# Pairing a minibinder with the strand edge of a nucleotide hydrolase

A binder at this site had to reconcile three kinds of chemistry: positively charged side chains, exposed nonpolar patches, and a stretch of backbone offering hydrogen bonds. The target was an oxidized purine nucleoside triphosphate hydrolase from the Parcubacteria group, and the binder was 85 residues long.

Target sequence: MTIATLGIITREYGHNREQVLLGLKRGNPKIGKGKLNGPGGKKKEIDRTILDCLWREVDEEVGIQLDLSMVRKCAVVTFWADGVPFQEVHVYRATRWEGEPHETESMTPYWYDSAELPLERMHTSDRMWFPQLVKGEKFCTNVYYREPGEGFIGIGPLFPFTDHD

Starting binder: MTEEERERAELLRKTEILLEAAERLRAGDSDSEGLPYEIERVADPDLDVPLYRISVEGFPEIPGLPPEGIEVQIAMLRRRIEKLR

Computed backbone of the complex, before any changes:
Amino acid sequence: MTIATLGIITREYGHNREQVLLGLKRGNPKIGKGKLNGPGGKKKEIDRTILDCLWREVDEEVGIQLDLSMVRKCAVVTFWADGVPFQEVHVYRATRWEGEPHETESMTPYWYDSAELPLERMHTSDRMWFPQLVKGEKFCTNVYYREPGEGFIGIGPLFPFTDHD
Amino acid sequence: MTEEERERAELLRKTEILLEAAERLRAGDSDSEGLPYEIERVADPDLDVPLYRISVEGFPEIPGLPPEGIEVQIAMLRRRIEKLR
Repeated sequence: MTIATLGIITREYGHNREQVLLGLKRGNPKIGKGKLNGPGGKKKEIDRTILDCLWREVDEEVGIQLDLSMVRKCAVVTFWADGVPFQEVHVYRATRWEGEPHETESMTPYWYDSAELPLERMHTSDRMWFPQLVKGEKFCTNVYYREPGEGFIGIGPLFPFTDHD
Repeated sequence: MTEEERERAELLRKTEILLEAAERLRAGDSDSEGLPYEIERVADPDLDVPLYRISVEGFPEIPGLPPEGIEVQIAMLRRRIEKLR
């Protein structure tokens, strides 16, 4: 089973408005091709912790250096195929960083209004949980497929978790 | 009752409600009037089958459930209940 991270990078924009950083990943990923997502990716041997993975992936993909003291875990999403978990994604909300997000070899990011998420351009499963996360909910959930990344079978429940994780 | 016990009891209660809803949906009954849950049929641009959202107290606890996934969901809910009891 693969461990991965996802960054929910947000900023305030204008009065009472929030934006989230989403983009198209460059290259040919088997999962997520042509769909918008946040920066993140698989944990590597060089990553000592899951948070180190988040920091590295965000730096590599959108060119910013997260302030990990302001990062908060907000979800764990486990992906299943044929009754076997194949990926566990640790999702973190981040609101403080150095640098400016920009296009890299890995990703072309843009800011999107959190109140008007481009859901039709996101993965089917992400449409189901991403809005609740952006609203500030914290949860663990499971996403079920027939094959890894193909044949969506369902998602949920969205069970709450504590910050002890 | 401790905070942990209260949280566990609430999670168990909610999970039992979701199991009832999923079992009724499996039986073809999506009417939720007067029940502790709401079932909404929703559309998805990438799916050609109905998708159901099951909410408890206004929160979409199961935000997307196509018919093919109902049995998987029931099995996981039952397993969760066993762990919570």

In the starting model, an acidic binder loop faced target K35 and R127, two short binder strands ran alongside target F152 to L158, and two binder helices covered target Y144, P157 and F159. Every structure here was computed, and every gain, loss or tie is an estimate rather than a measurement. Each round applied one or more swaps to the parent sequence, meaning the best design up to that point.

## The acidic loop and the helices

Round 1 made the swap D44Y in the binder loop, where the aspartate formed a salt bridge with target R127. The variant was predicted to bind far less strongly than the parent sequence. It could not be placed reliably on the target. Tyrosine is bulky and neutral, so the loss of the charge pair was a likely cause.

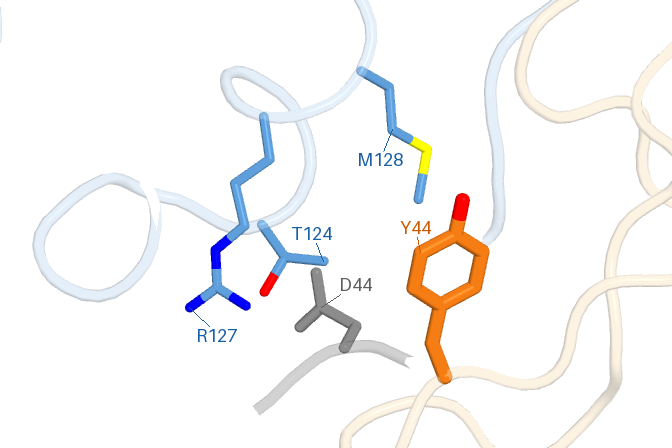
D44Y near target T124, R127 and M128, with the old side chain in gray, the new one in orange and target residues in blue. The close-ups each come from a single predicted structure, whose polar contacts are dashed; a bond that most other predictions lack is treated as absent in the text.

Round 2 replaced the same partner of target R127 with proline, D44P. This variant seemed, by prediction, to bind much more weakly than its parent, and its position on the target was uncertain. Proline removes the charge as well, and may also have bent the loop away from its working shape.

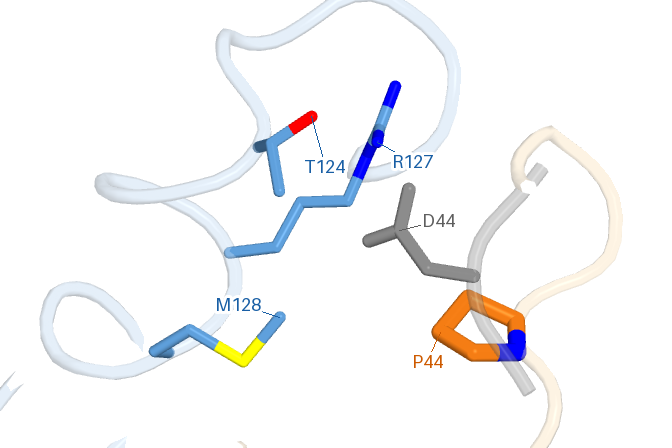
D44P shown with target T124, R127 and M128.

Round 3 tried L18I in the binder's first helix, where the leucine rested against target P157. In predicted binding, it fell far short of the parent sequence, and no dependable complex emerged. The two residues are equally large and similarly nonpolar, but isoleucine branches next to the backbone, which may have suited neither the helix nor the fit against the proline ring.

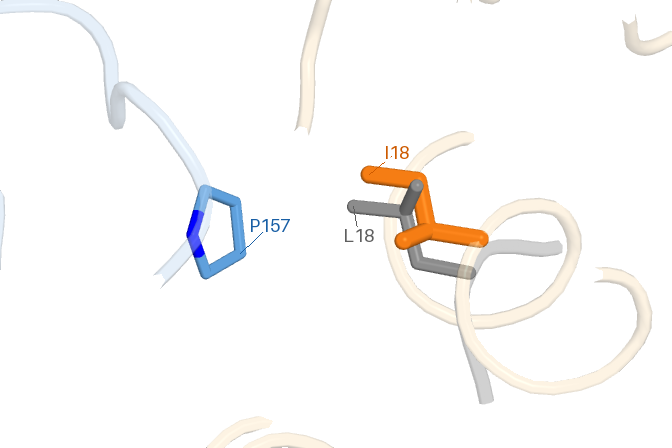
L18I beside target P157.

Round 4 moved to the binder's second helix with R80Y. The arginine lay against target F159. With the swap applied, computed binding dropped sharply, and the binding mode was left unresolved. An aromatic ring can pack with phenylalanine, but it may have been less accommodating here than arginine's flexible chain. The starting design remained the parent sequence.

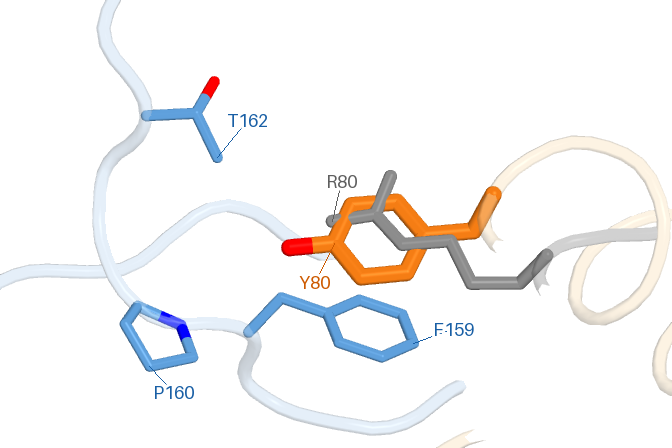
R80Y with target F159, P160 and T162.

## The strands and their neighbors

Round 5 combined I17E, V42Y, P60L and L65I. Binder I17 and V42 had no lasting contact with the target, P60 leaned on target Q132, and L65 only grazed target I153. Predicted affinity improved, and all four swaps entered the parent sequence.

The new L60 packed against target F159 and Y42 brushed target M128, while E17 and I65 made no persistent contact. Binder E61 gained a hydrogen bond to target Q132, whereas binder F59 and L77 lost their contacts with target L158 and P157, respectively. Extra nonpolar cover for F159 was a plausible benefit, but no swap was tested alone, so none could be credited.

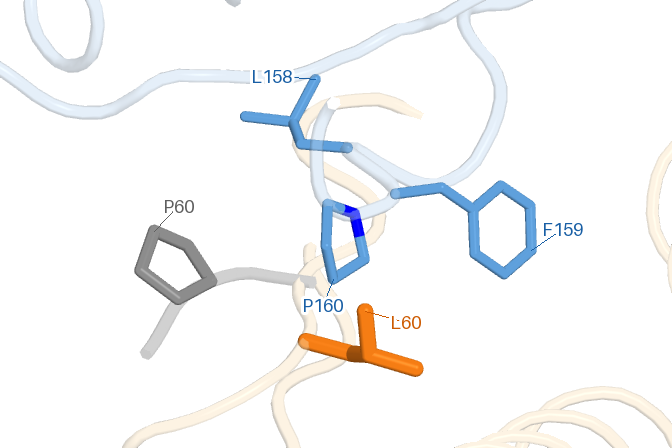
P60L near target L158, F159 and P160.

Round 6 brought together L47D, E68V, Q73Y and R80Y. Binder L47 packed against target T124 and F152, E68 formed a salt bridge with target R146, Q73 hydrogen bonded to the backbone of target I155, and R80 touched target F159. Modelled binding was far weaker than the parent's, with no trustworthy arrangement of the two chains. The set put a charge on a nonpolar contact, removed two polar interactions and included a swap that had already fared badly, so the blame could not be divided.

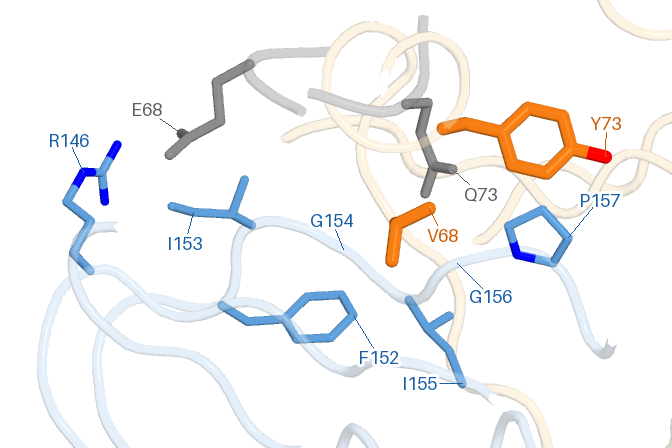
E68V and Q73Y with target R146 and the stretch from F152 to P157.

Round 7 applied E17I, E61F, I62S and G64F. Binder E17 stood clear of the target, and I62 lay on target G156 and P157. E61 bonded to target Q132 and paired its backbone with target L158, while G64 paired with the backbone of target I155. This variant appeared to bind much less strongly in the prediction, and it found no well-defined position. Two large rings and the loss of a nonpolar side chain may together have disrupted the backbone pairing.

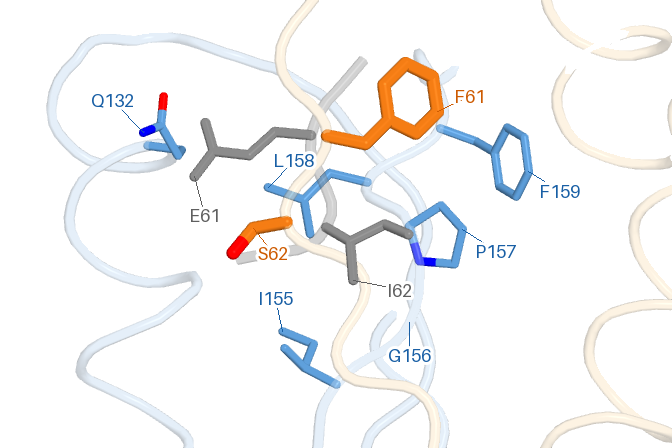
E61F and I62S near target Q132 and I155 to F159.

## The charged patch and the backbone contacts

Round 8 returned to the binder's salt bridge with target R127, using D44L. The variant trailed the parent sequence by a wide predicted margin and could not be docked with confidence. Leucine branches at the same point as aspartate but offers the arginine neither charge nor hydrogen bonds, which suggested that a similar outline was insufficient.

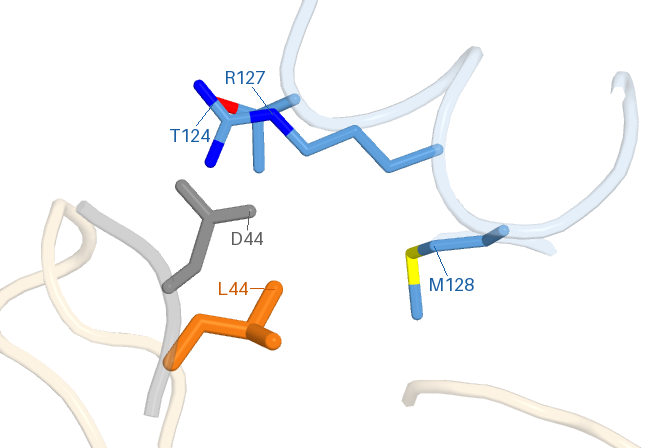
D44L with target T124, R127 and M128.

Round 9 combined L51A, E61L, G64W and R80Y. Binder L51 covered target M128, E61 bonded to target Q132 and the L158 backbone, G64 paired with target I155, and R80 rested on target F159. With these swaps in place, predicted binding went down steeply.

This time the model still yielded a complex to inspect. A51 and W64 had no stable target contact, and L61 touched target G156 instead of making the earlier hydrogen bonds. Y80 still packed on target F159. Binder L77 regained target P157, but L60 left target F159. The loss of two backbone pairings and the M128 contact probably outweighed the new packing, although individual contributions were not separated.

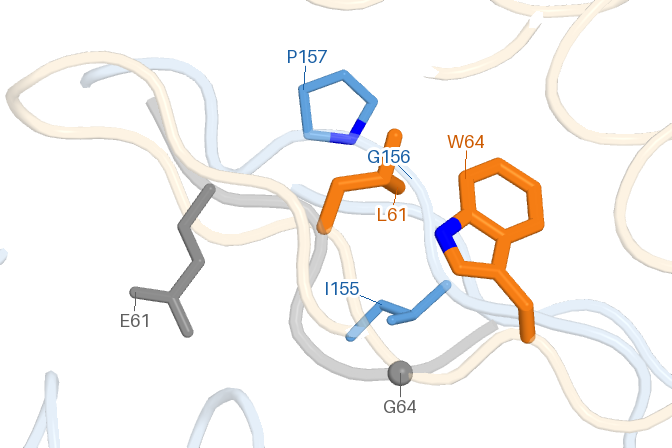
E61L and G64W beside target I155, G156 and P157.

Round 10 tested Q73I in the binder's second helix, where glutamine reached across to hydrogen bond with the backbone of target I155. Computed affinity declined severely, and the complex was poorly determined. Isoleucine cannot make that side-chain bond, and may have left a polar backbone group covered without a partner.

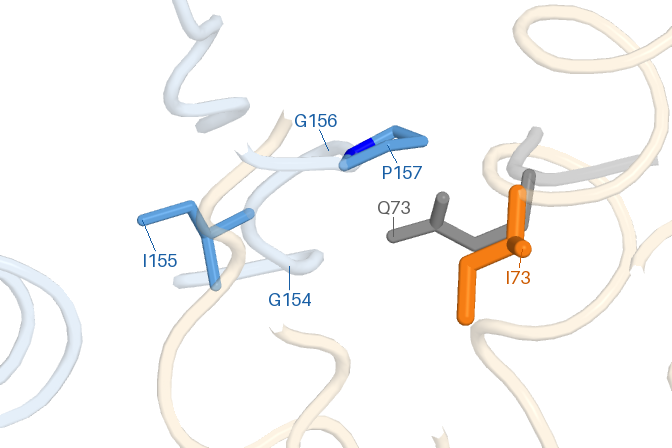
Q73I with target G154, I155, G156 and P157.

Round 11 made the swap D44N, exchanging the binder acid paired with target R127 for its amide. Binding was predicted to be far weaker than for the parent sequence, and no convincing placement was found. Asparagine keeps nearly the same size and can still hydrogen bond. Together with the tyrosine, proline and leucine results, this pointed to negative charge as the property that mattered.

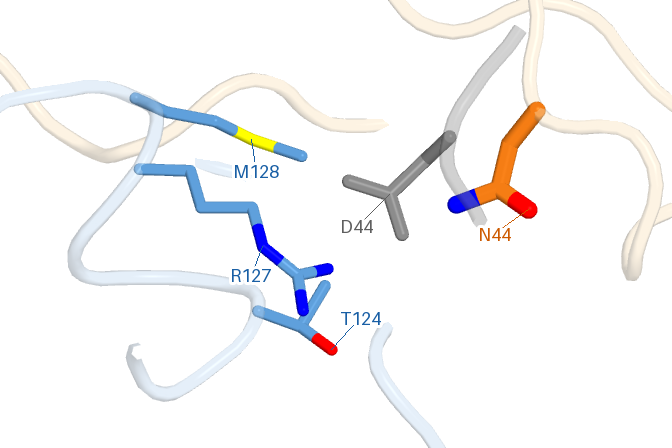
D44N near target T124, R127 and M128.

Round 12 grouped T15S, D46P, I62V and G64R. Binder T15 lightly touched target F159, D46 formed salt bridges with target K35 and R127, I62 packed on target G156 and P157, and G64 paired with target I155. The variant seemed to bind far less well in the model, which gave no reliable geometry. Losing a doubly engaged acid and crowding the glycine position were both plausible causes, but the combined test could not distinguish them.

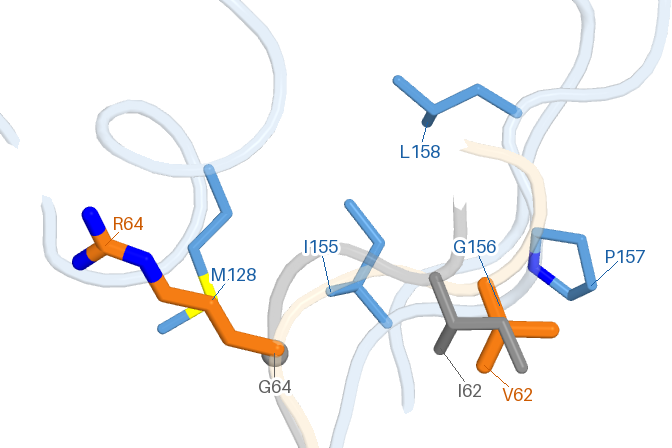
G64R and I62V with target M128 and I155 to L158.

## Around target F152 and I153

Round 13 introduced P66V in the binder's fourth strand, where proline packed against target F152 and I153. In predicted binding, the variant outperformed the parent sequence and took its place.

Valine kept both contacts and added a backbone hydrogen bond with target I153. Proline has no backbone NH to donate, whereas valine has one and favors strands, so the swap probably extended the pairing between the chains. Nearby, binder E68 gained packing on target I153, Q73 on target Y144 and M76 on target W80, while binder V72 lost touch with target I153.

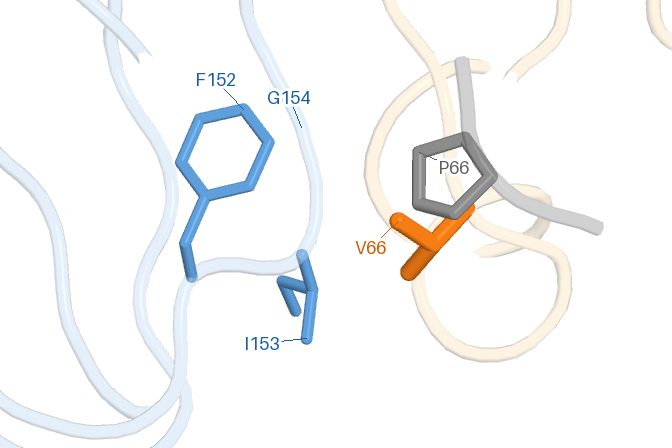
P66V alongside target F152, I153 and G154.

Round 14 tested G64W alone, at the binder glycine whose backbone paired with target I155. With tryptophan there, expected binding fell a long way, and the model settled on no credible complex. The close approach of the two backbones may have required glycine's small size or its conformational freedom. That reading also fitted the earlier sets carrying phenylalanine, tryptophan or arginine here.

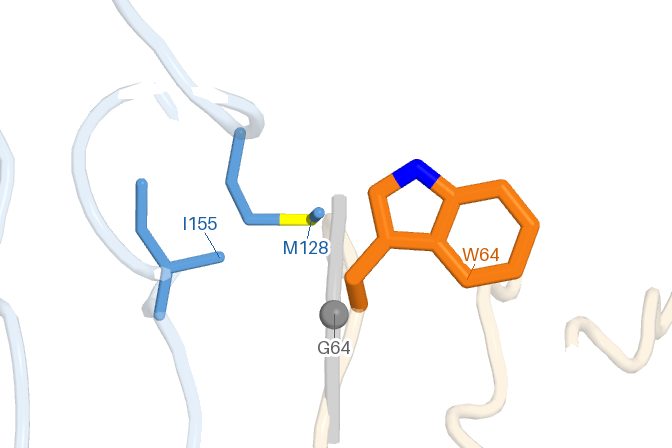
G64W near target M128 and I155.

Round 15 made the swap L47E in the binder loop, where leucine touched target T124 and F152. Predicted affinity declined, though less drastically than in the other losing rounds. The glutamate kept T124 but lost F152, and binder I62 lost its contact with target G156. Despite the acids nearby, this position apparently served as nonpolar cover for an aromatic ring, a role that a carboxylate fills poorly.

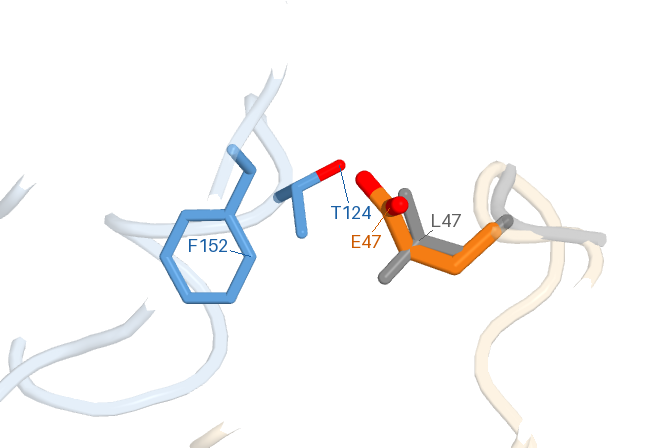
L47E with target T124 and F152.

## Around target F159

Round 16 tried F59S in the binder's third strand. The phenylalanine had touched target E137 and L158 at the start, but had no consistent target contact in the current parent sequence. The variant was predicted to bind more strongly and became the new parent. Serine made no lasting contact either, so the contacts did not explain the gain.

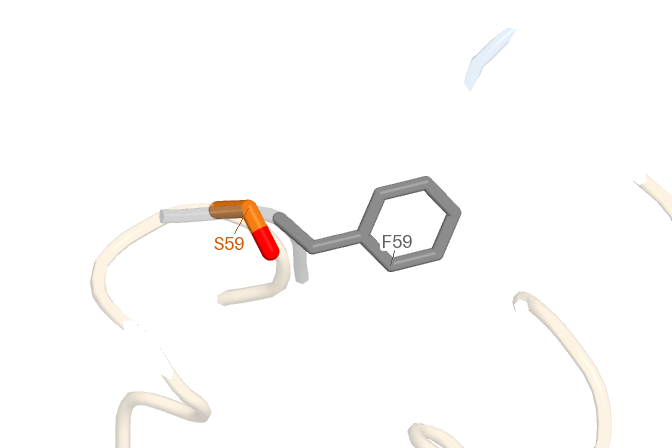
F59S, with no target residue close enough to be drawn.

Round 17 tested R80Q, again at the binder arginine lying on target F159. The variant seemed to bind about as strongly in the prediction, and the parent sequence was kept. Glutamine preserved the F159 contact, while binder L60 gained target P157 and binder Q73 lost its packing on target Y144. Set beside the tyrosine result, this suggested that a slender, flexible side chain mattered more than positive charge.

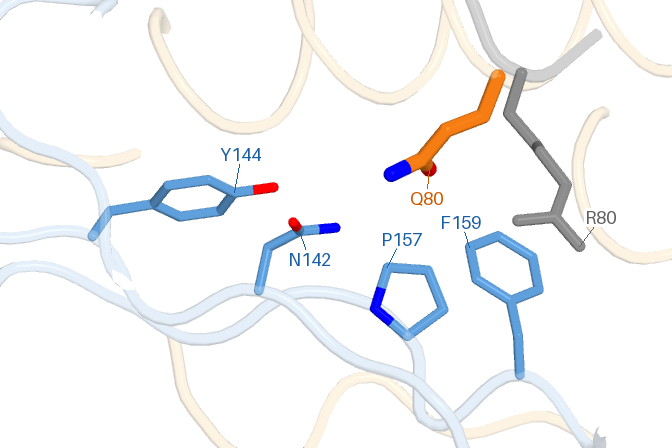
R80Q with target N142, Y144, P157 and F159.

## What the site favored

The best design overall came from round 16 and carried I17E, V42Y, F59S, P60L, L65I and P66V. It was predicted to bind far better than the starting design, with a confidently modelled interface.

Final binder: MTEEERERAELLRKTEELLEAAERLRAGDSDSEGLPYEIERYADPDLDVPLYRISVEGSLEIPGIVPEGIEVQIAMLRRRIEKLR

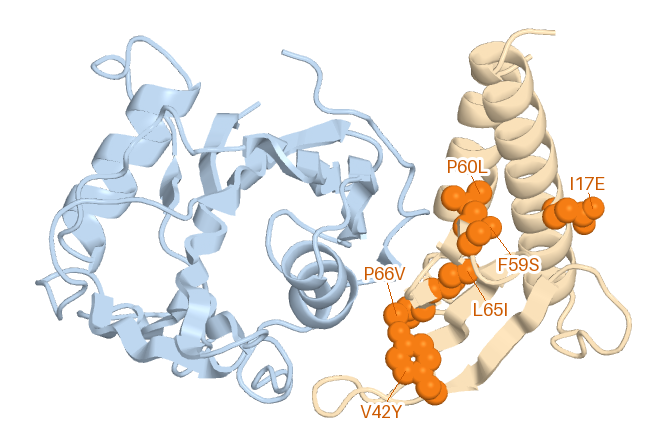
The final complex, with the target in pale blue, the binder in pale orange and side chains changed from the start as orange spheres.

The predictions favored an unbroken run of backbone hydrogen bonds, from binder E61, G64 and V66 to target L158, I155 and I153. That meant glycine at binder position 64, a strand-forming nonpolar residue such as valine at 66, and glutamine at 73 to bond with the I155 backbone. They also favored aspartate at binder position 44, facing target R127. Binder D46 and E68 supplied further salt bridges, but were changed only in groups.

Nonpolar packing completed the modelled interface. Leucine was preferred at binder position 18, against target P157, and at 47, against target F152. Binder L51 and P63 covered target M128, I62 and L77 met target P157, L11, T15 and L60 surrounded target F159, and V72 and M76 lay on target Y144, though none of these was tested singly. Binder position 80 accepted arginine or glutamine, and 59 did better with serine than phenylalanine.

On the binder, the predictions argued against neutral residues at 44, acids at 47, bulk at 64, proline at 66, isoleucine at 18 or 73, and tyrosine at 80.